# Side-chain changes in a nanobody against a tRNA methyltransferase

The target was tRNA (pseudouridine(54)-N(1))-methyltransferase from Methanimicrococcus, or possibly one domain of it, and the binder was a nanobody.

Target sequence: MKDFVIIGNKAVNGGKISLNDLPGSAGRMDVLCRCVTSALFISFGMRRDINVWLILKGEPGPDKIVRFNGETMRSLNPDERSSGSLIQKALLIDASEIEKQSTPGVFVRYGNLAQLLNEFSEEKRPLFYLKEDGDDVTEMIQTESAALLENGVYILGDNQGVFEDDEKMIENADALKISVGPISLLSSQCITLILNVLDRATNK

Starting nanobody: DVQLQESGGGLVQAGGSLRLSCAASGSNLRKQLPGWWRQAPGKEREFVARILGSIYISLADSVKGRFTISIDSAENTLALQMNRLKPEDTAVYYCFAIKRKLYWGQGTQVTVSS

Computed backbone of the complex, before any changes:
């Protein structure tokens, strides 16, 4: 089971979201939607061994977490509008600290990065933080680390990266910095490259 | 930039024990996914052990239950405790670590006699 955690620094966490202008009206929800698509969709079906955790830190607050469970989700169209529609539906749910299901395999709750990191640490899950200066994931595969990476929690920012306070939390949780290459890529591109490396190492 | 120096190799009888050590400079081993590989004469190199953060340990099946890997963070050293050694454990043992890329030590010879 792989978990992708995407920090949406300005992503709206309440009210009605306009699907026609996700970048302008929803605090760059389009970035988060592309990450959902990159993590879950393949040409013929979906990856079933993945959770995507969207941390929505924008207005009106407090922070919410929308979780996509690849195991239990229904088929989606692989575009931003489909993912955005599911997030919109999730945000209409009256959230609590306990997860509530919106549509099959899509869940919403109140929660923040600190709580989620603590939950994964209690589960003894290896934490990976995507940074350009991190250890190259293709070098890590050469060290028989495929099983470690297959059980990993991958932490990524949005178009603004990860802010200092959140970065300190990630570092204090002892996350290993990893990279997909020397060039700074979009978070959705990083997800695709991580999954490709793992597909090559573990599936045939 | 990263320098790795192995020590603790030698000749030992089957059933014996050795402790290998790897001293690192230019890297923090606790954060660098270090480990051990080995290469016997005429064979391809073989993974032995890897560790992340003192708790995420991987061992080759051939050494499980006999070898233990650990990090001393204060001394920035990696250790491989090898117990119940067999003649097939005879090889040059290499320490490795990742700091962006993979780095290797010079190796230390382990010879297990029957």
């Amino acid at each position: 089971m792989k978990d992708f955690v995407i920090i949406g620094n300005k992503a709206v966490n309440g009210g009605k979201i306009s699907l026609n202008d996700l970048p302008g009206s929803a605090g760059r929800m389009d970035v988060l939607c592309r990450c959902v698509t990159s993590a879950l969709f393949i040409s013929f079906g979906m990856r079933r061994d993945i959770n995507v955790w969207l941390i929505l830190k924008g207005e009106p607050g407090p922070d919410k977490i929308v979780r996509f469970n690849g195991e239990t989700m229904r088929s989606l169209n692989p575009d931003e509008r489909s993912s955005g529609s599911l997030i919109q539906k999730a945000l209409l749910i009256d959230a609590s600290e306990i997860e509530k299901q919106s549509t099959p395999g899509v869940f919403v709750r109140y929660g923040n990065l600190a709580q989620l990191l603590n939950e994964f640490s209690e589960e003894k899950r290896p934490l990976f933080y995507l940074k350009e200066d991190g250890d190259d994931v293709t070098e890590m595969i050469q060290t028989e680390s495929a099983a470690l990476l297959e059980n990993g929690v991958y932490i990524l920012g949005d178009n603004q990266g990860v802010f200092e306070d959140d970065e300190k939390m990630i570092e204090n949780a002892d996350a290993l910095k990893i990279s997909v290459g020397p060039i700074s890529l979009l978070s959705s591109q990083c997800i695709t490259l991580i999954l490709n490396v793992l597909d090559r190492a573990t599936n045939k | 930039d990263v320098q790795l120096q192995e020590s603790g190799g030698g000749l030992v009888q089957a059933g014996g024990s050795l402790r290998l050590s790897c001293a690192a400079s230019g890297s923090n081993l606790r954060k660098q996914l270090p480990g051990w590989w080995r290469q016997a004469p005429g064979k391809e190199r073989e993974f032995v052990a890897r560790i992340l953060g003192s708790i995420y340990i991987s061992l080759a099946d051939s050494v499980k239950g006999r070898f233990t890997i650990s990090i001393d963070s204060a001394e920035n050293t990696l250790a491989l405790q090898m117990n119940r050694l067999k003649p097939e454990d005879t090889a040059v043992y290499y320490c490795f670590a990742i700091k962006r890329k993979l780095y290797w030590g010079q190796g230390t010879q382990v010879t297990v006699s029957s």

The site on the target spanned loop residues K124 to P126 and D133 to D136, a mostly helical stretch from E139 to L148, and strand residues F128 and L176. Numbering runs sequentially along each chain rather than by an antibody scheme, so every residue named here from 124 upward is the target's, and all lower numbers are the nanobody's.

All structures and outcomes were computed, and none was confirmed by experiment. Each mutant was compared with the parent sequence, the best design at that point.

## I98V + R100G

The CDR3 mutant I98V + R100G ranked far worse. In the parent, I98 lay against the target's D135, M140 and T143, while R100 touched D133 and hydrogen-bonded through its backbone to D135 and D136. The mutant could not be placed reliably. Valine offers less nonpolar surface and glycine loosens a backbone, so either could have been responsible.

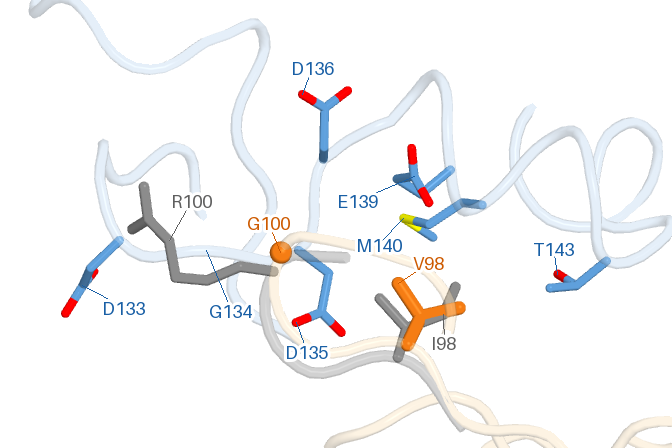
I98V + R100G laid onto the parent's pose near D133 to D136, M140 and T143, with old side chains gray, new ones orange and target residues blue. Here and below, any dashes link polar atoms that lie close in one sampled model; the description keeps to bonds found in a majority of the models.

## R30Y + L52E

R30Y + L52E was predicted to be severely damaging, leaving no dependable model of the complex. R30 in CDR1 had made no lasting contact, but L52 in CDR2 had rested on the target's L148 and L176. Putting a charge against two leucines is the likelier problem, though it was not tested alone.

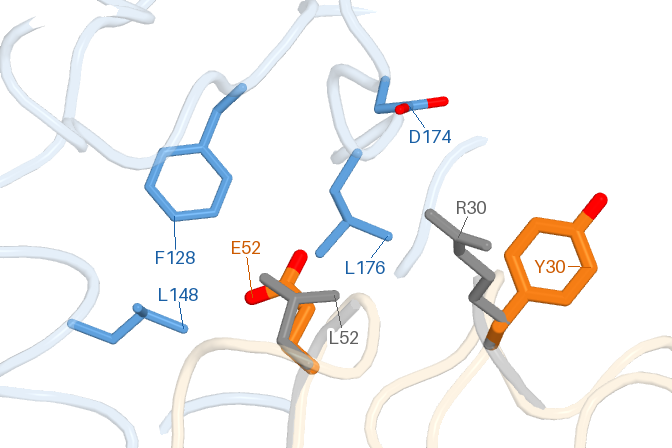
R30Y + L52E laid onto the parent's pose, with the target's F128, L148 and L176.

## R50A

R50A, in CDR2, ranked worse. Arginine had reached the target's T143 and L148 and hydrogen-bonded to S145, whereas alanine only grazed L148. The nanobody's L33 shifted from M140 to L148, framework W37 met T143 and E144, and L102 lost Q142. The new contacts apparently did not make up for the missing bulk.

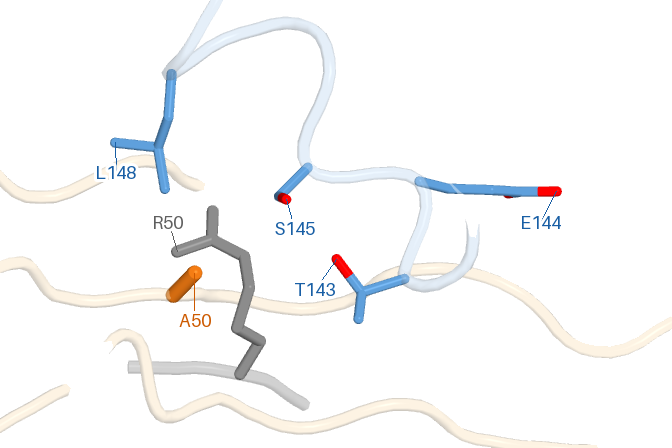
R50A beside the target's T143, E144, S145 and L148.

## L52V + Y56N

With L52V + Y56N, the nanobody ranked much worse and had no trustworthy placement. Y56 in CDR2 had covered the target's K124, R125, P126 and L148 and hydrogen-bonded to the R125 backbone. Both changes shrank side chains around L148, which may have left too little nonpolar contact there.

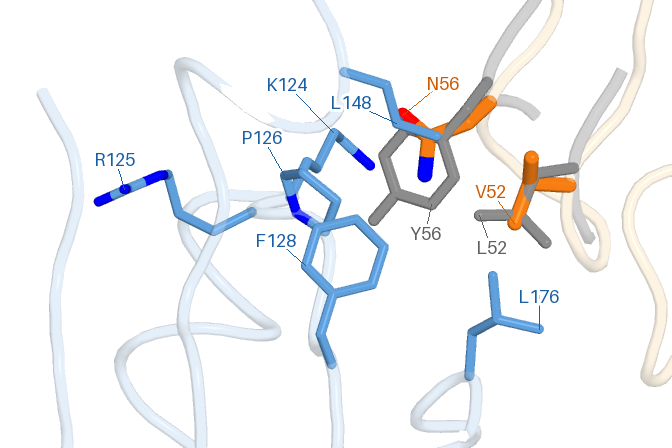
L52V + Y56N near the target's K124 to P126, L148 and L176.

## R30I + L102N

R30I + L102N also ranked far below the parent. L102 in CDR3 had touched the target's Q142 and made a backbone hydrogen bond to E139, but the mutant's position was too uncertain to assign contacts. Since R30 had no steady partner, swapping leucine for polar asparagine is the more plausible cause.

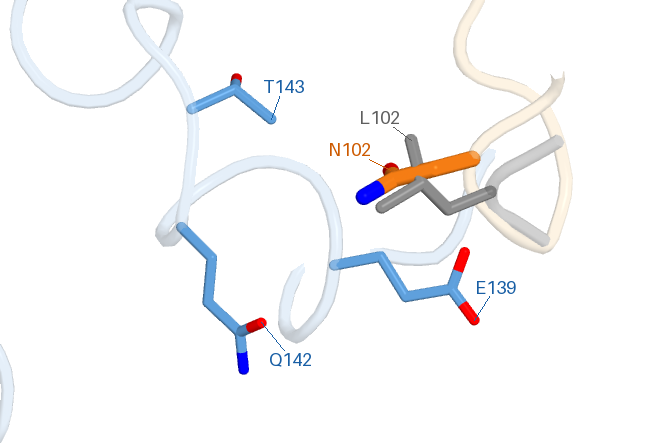
L102N beside the target's E139, Q142 and T143.

## Y56F

Y56F was predicted to be advantageous and became the parent sequence. Phenylalanine kept the contacts with K124, R125, P126 and L148 while giving up the hydrogen bond to R125. The ring therefore seems to be the useful part, and the hydroxyl may not have repaid the cost of shedding its water.

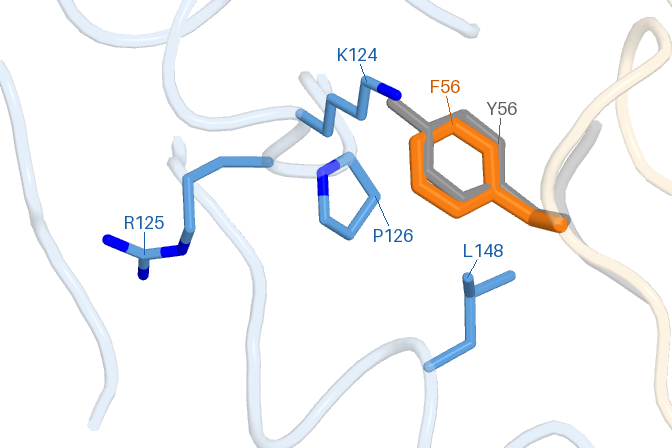
Y56F against the target's K124, R125, P126 and L148.

## F56I

F56I ranked far worse, and the complex could no longer be modelled with confidence. Isoleucine is also hydrophobic, but it is shorter and branches near the backbone. Spanning the target's K124 to P126 loop and L148 probably takes a broad, flat ring.

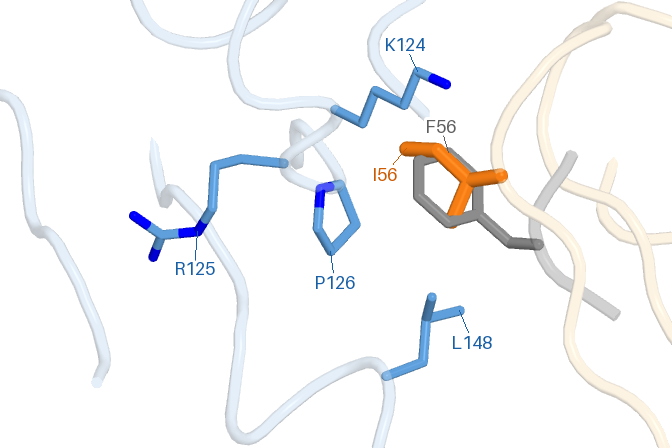
F56I with the target's K124, R125, P126 and L148.

## L102Y

The single change L102Y was predicted to be highly damaging, with no reliable arrangement of the two proteins. Tyrosine could in principle make leucine's backbone bond to E139, which points to the side chain. Its rigid ring may fit poorly against the helix bearing E139 and Q142.

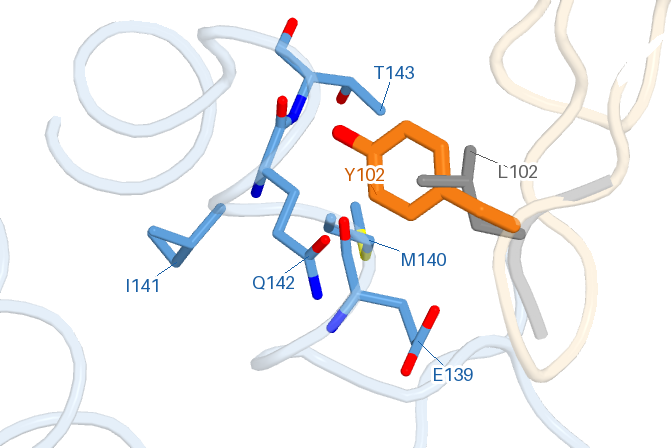
L102Y laid onto the parent's pose beside the target's E139 to T143.

## L52S + L102F

L52S + L102F ranked much worse and gave no convincing complex. Serine removed the nonpolar side chain facing L148 and L176, while phenylalanine again brought a ring next to Q142. Given the L102Y result, position 102 alone might explain the drop.

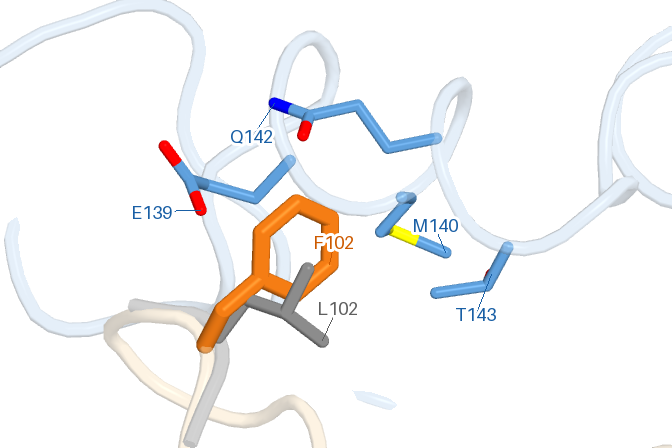
L102F laid onto the parent's pose near the target's E139, M140, Q142 and T143.

## L33Y + R100Q

Combining L33Y + R100Q was predicted to do heavy damage, and the mutant's placement was uncertain. L33 in CDR1 had leaned on the target's M140, where tyrosine may be too large. Glutamine took away a positive charge beside the acidic D133, D135 and D136. The two effects could not be separated.

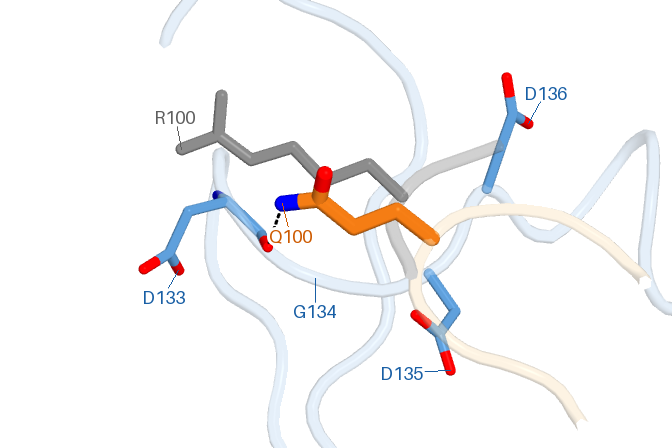
R100Q beside the target's D133 to D136 loop.

## Q32R + R50Y

Q32R + R50Y ranked better and was carried forward. In CDR1, Q32 had only brushed the target's D135, whereas arginine formed a salt bridge with it. R50, by now only loosely touching its neighbours, gave way to a tyrosine seated against S145 and L148. Although I98 lost T143, the added charge pair, the firmer packing or both plausibly outweighed that.

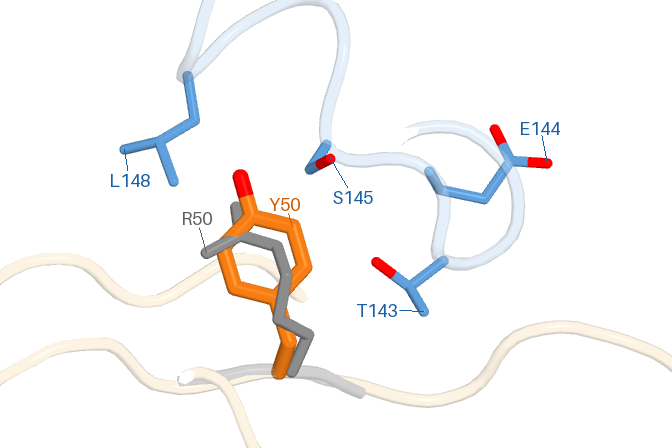
R50Y with the target's T143, E144, S145 and L148.

## R32K + F56Y

R32K + F56Y ranked worse than the new parent. Lysine kept the salt bridge to D135, and tyrosine kept the ring contacts while adding hydrogen bonds to the K124 and R125 backbone. The contacts alone do not explain the decline. It agreed with the earlier preference for phenylalanine, though lysine may have contributed.

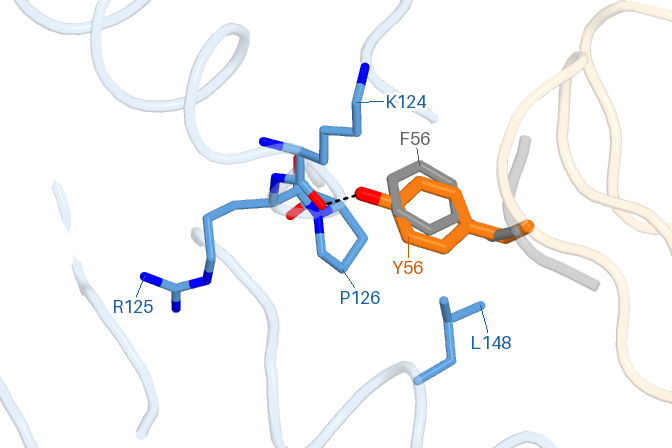
F56Y against the target's K124, R125, P126 and L148.

## P34S + R100K

P34S + R100K was predicted to be advantageous, and both changes entered the parent sequence. Neither proline nor serine at CDR1 position 34 held a steady target contact. K100 retained arginine's charge, its contact with D133 and its backbone bonds to D135 and D136. Y50 additionally reached E144, but the contacts say little about which change helped.

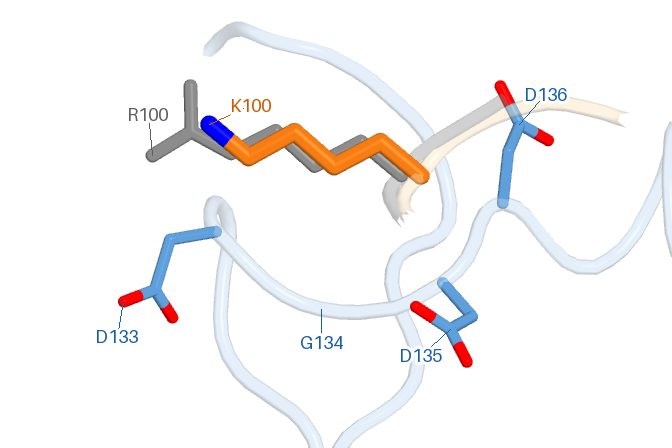
R100K beside the target's D133 to D136 loop.

## Y50D + F56I

The CDR2 pair Y50D + F56I ranked far worse. Aspartate barely reached T143, S145 and L148, and brought a negative charge near the target's E144. Isoleucine held P126 and L148 but lost K124 and R125, and L33 slipped off M140. F56I had already been damaging alone, so the aspartate's share is unknown.

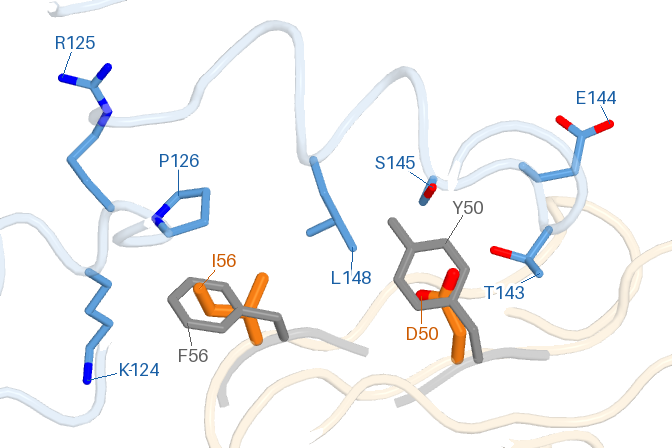
Y50D + F56I with the target's K124 to P126, T143 to S145 and L148.

## L33V + K101R

L33V + K101R ranked below the parent. Valine traded leucine's firm contact with M140 for glancing ones with M140, T143, L148 and L176. At CDR3 position 101, either residue only skimmed E139. The nanobody's I55 gained a contact with K124, but valine's shorter reach probably counted for more.

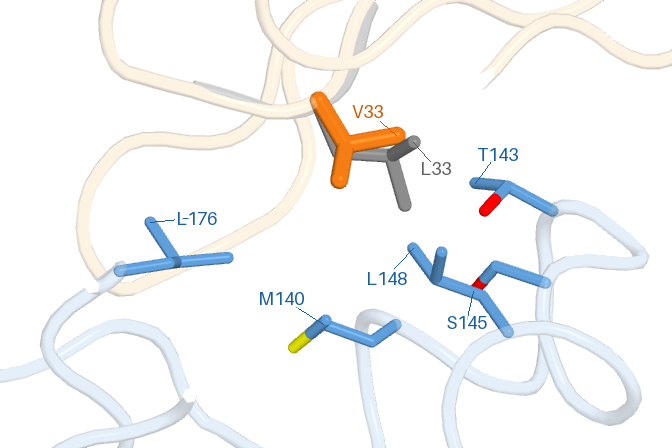
L33V near the target's M140, T143, L148 and L176.

## The resulting design

The best design carried Q32R + P34S + R50Y + Y56F + R100K. It ranked far better than the starting nanobody, with a confidently predicted interface.

Final sequence: DVQLQESGGGLVQAGGSLRLSCAASGSNLRKRLSGWWRQAPGKEREFVAYILGSIFISLADSVKGRFTISIDSAENTLALQMNRLKPEDTAVYYCFAIKKKLYWGQGTQVTVSS

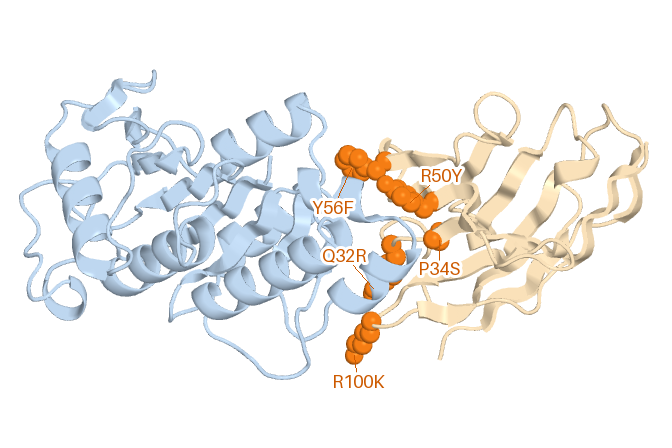
The final complex, with the target pale blue, the nanobody pale orange and the changed side chains as orange spheres.

## What this target wants from a binder

The predictions favored broad, largely nonpolar coverage around the target's L148. Phenylalanine at binder position 56 spanned from there to the K124 to P126 loop, leucine at 52 reached L176, and tyrosine at 50 covered E144 and S145. L33 and I98 met M140, while W37, F47 and F96 lay along T143 and E144.

At the acidic loop, they favored positive residues: arginine at 32 paired with D135, and lysine at 100 sat by D133 with its backbone bonded to D135 and D136. Leucine at 102, against E139 and T143, outranked every mutant that replaced it.

The clearest things to avoid, each predicted to be damaging alone, were alanine at 50, isoleucine at 56 and tyrosine at 102. Shrinking 33, 52 or 98, putting acids at 50 or 52, and removing the charge at 100 also looked unfavorable, though only in paired changes.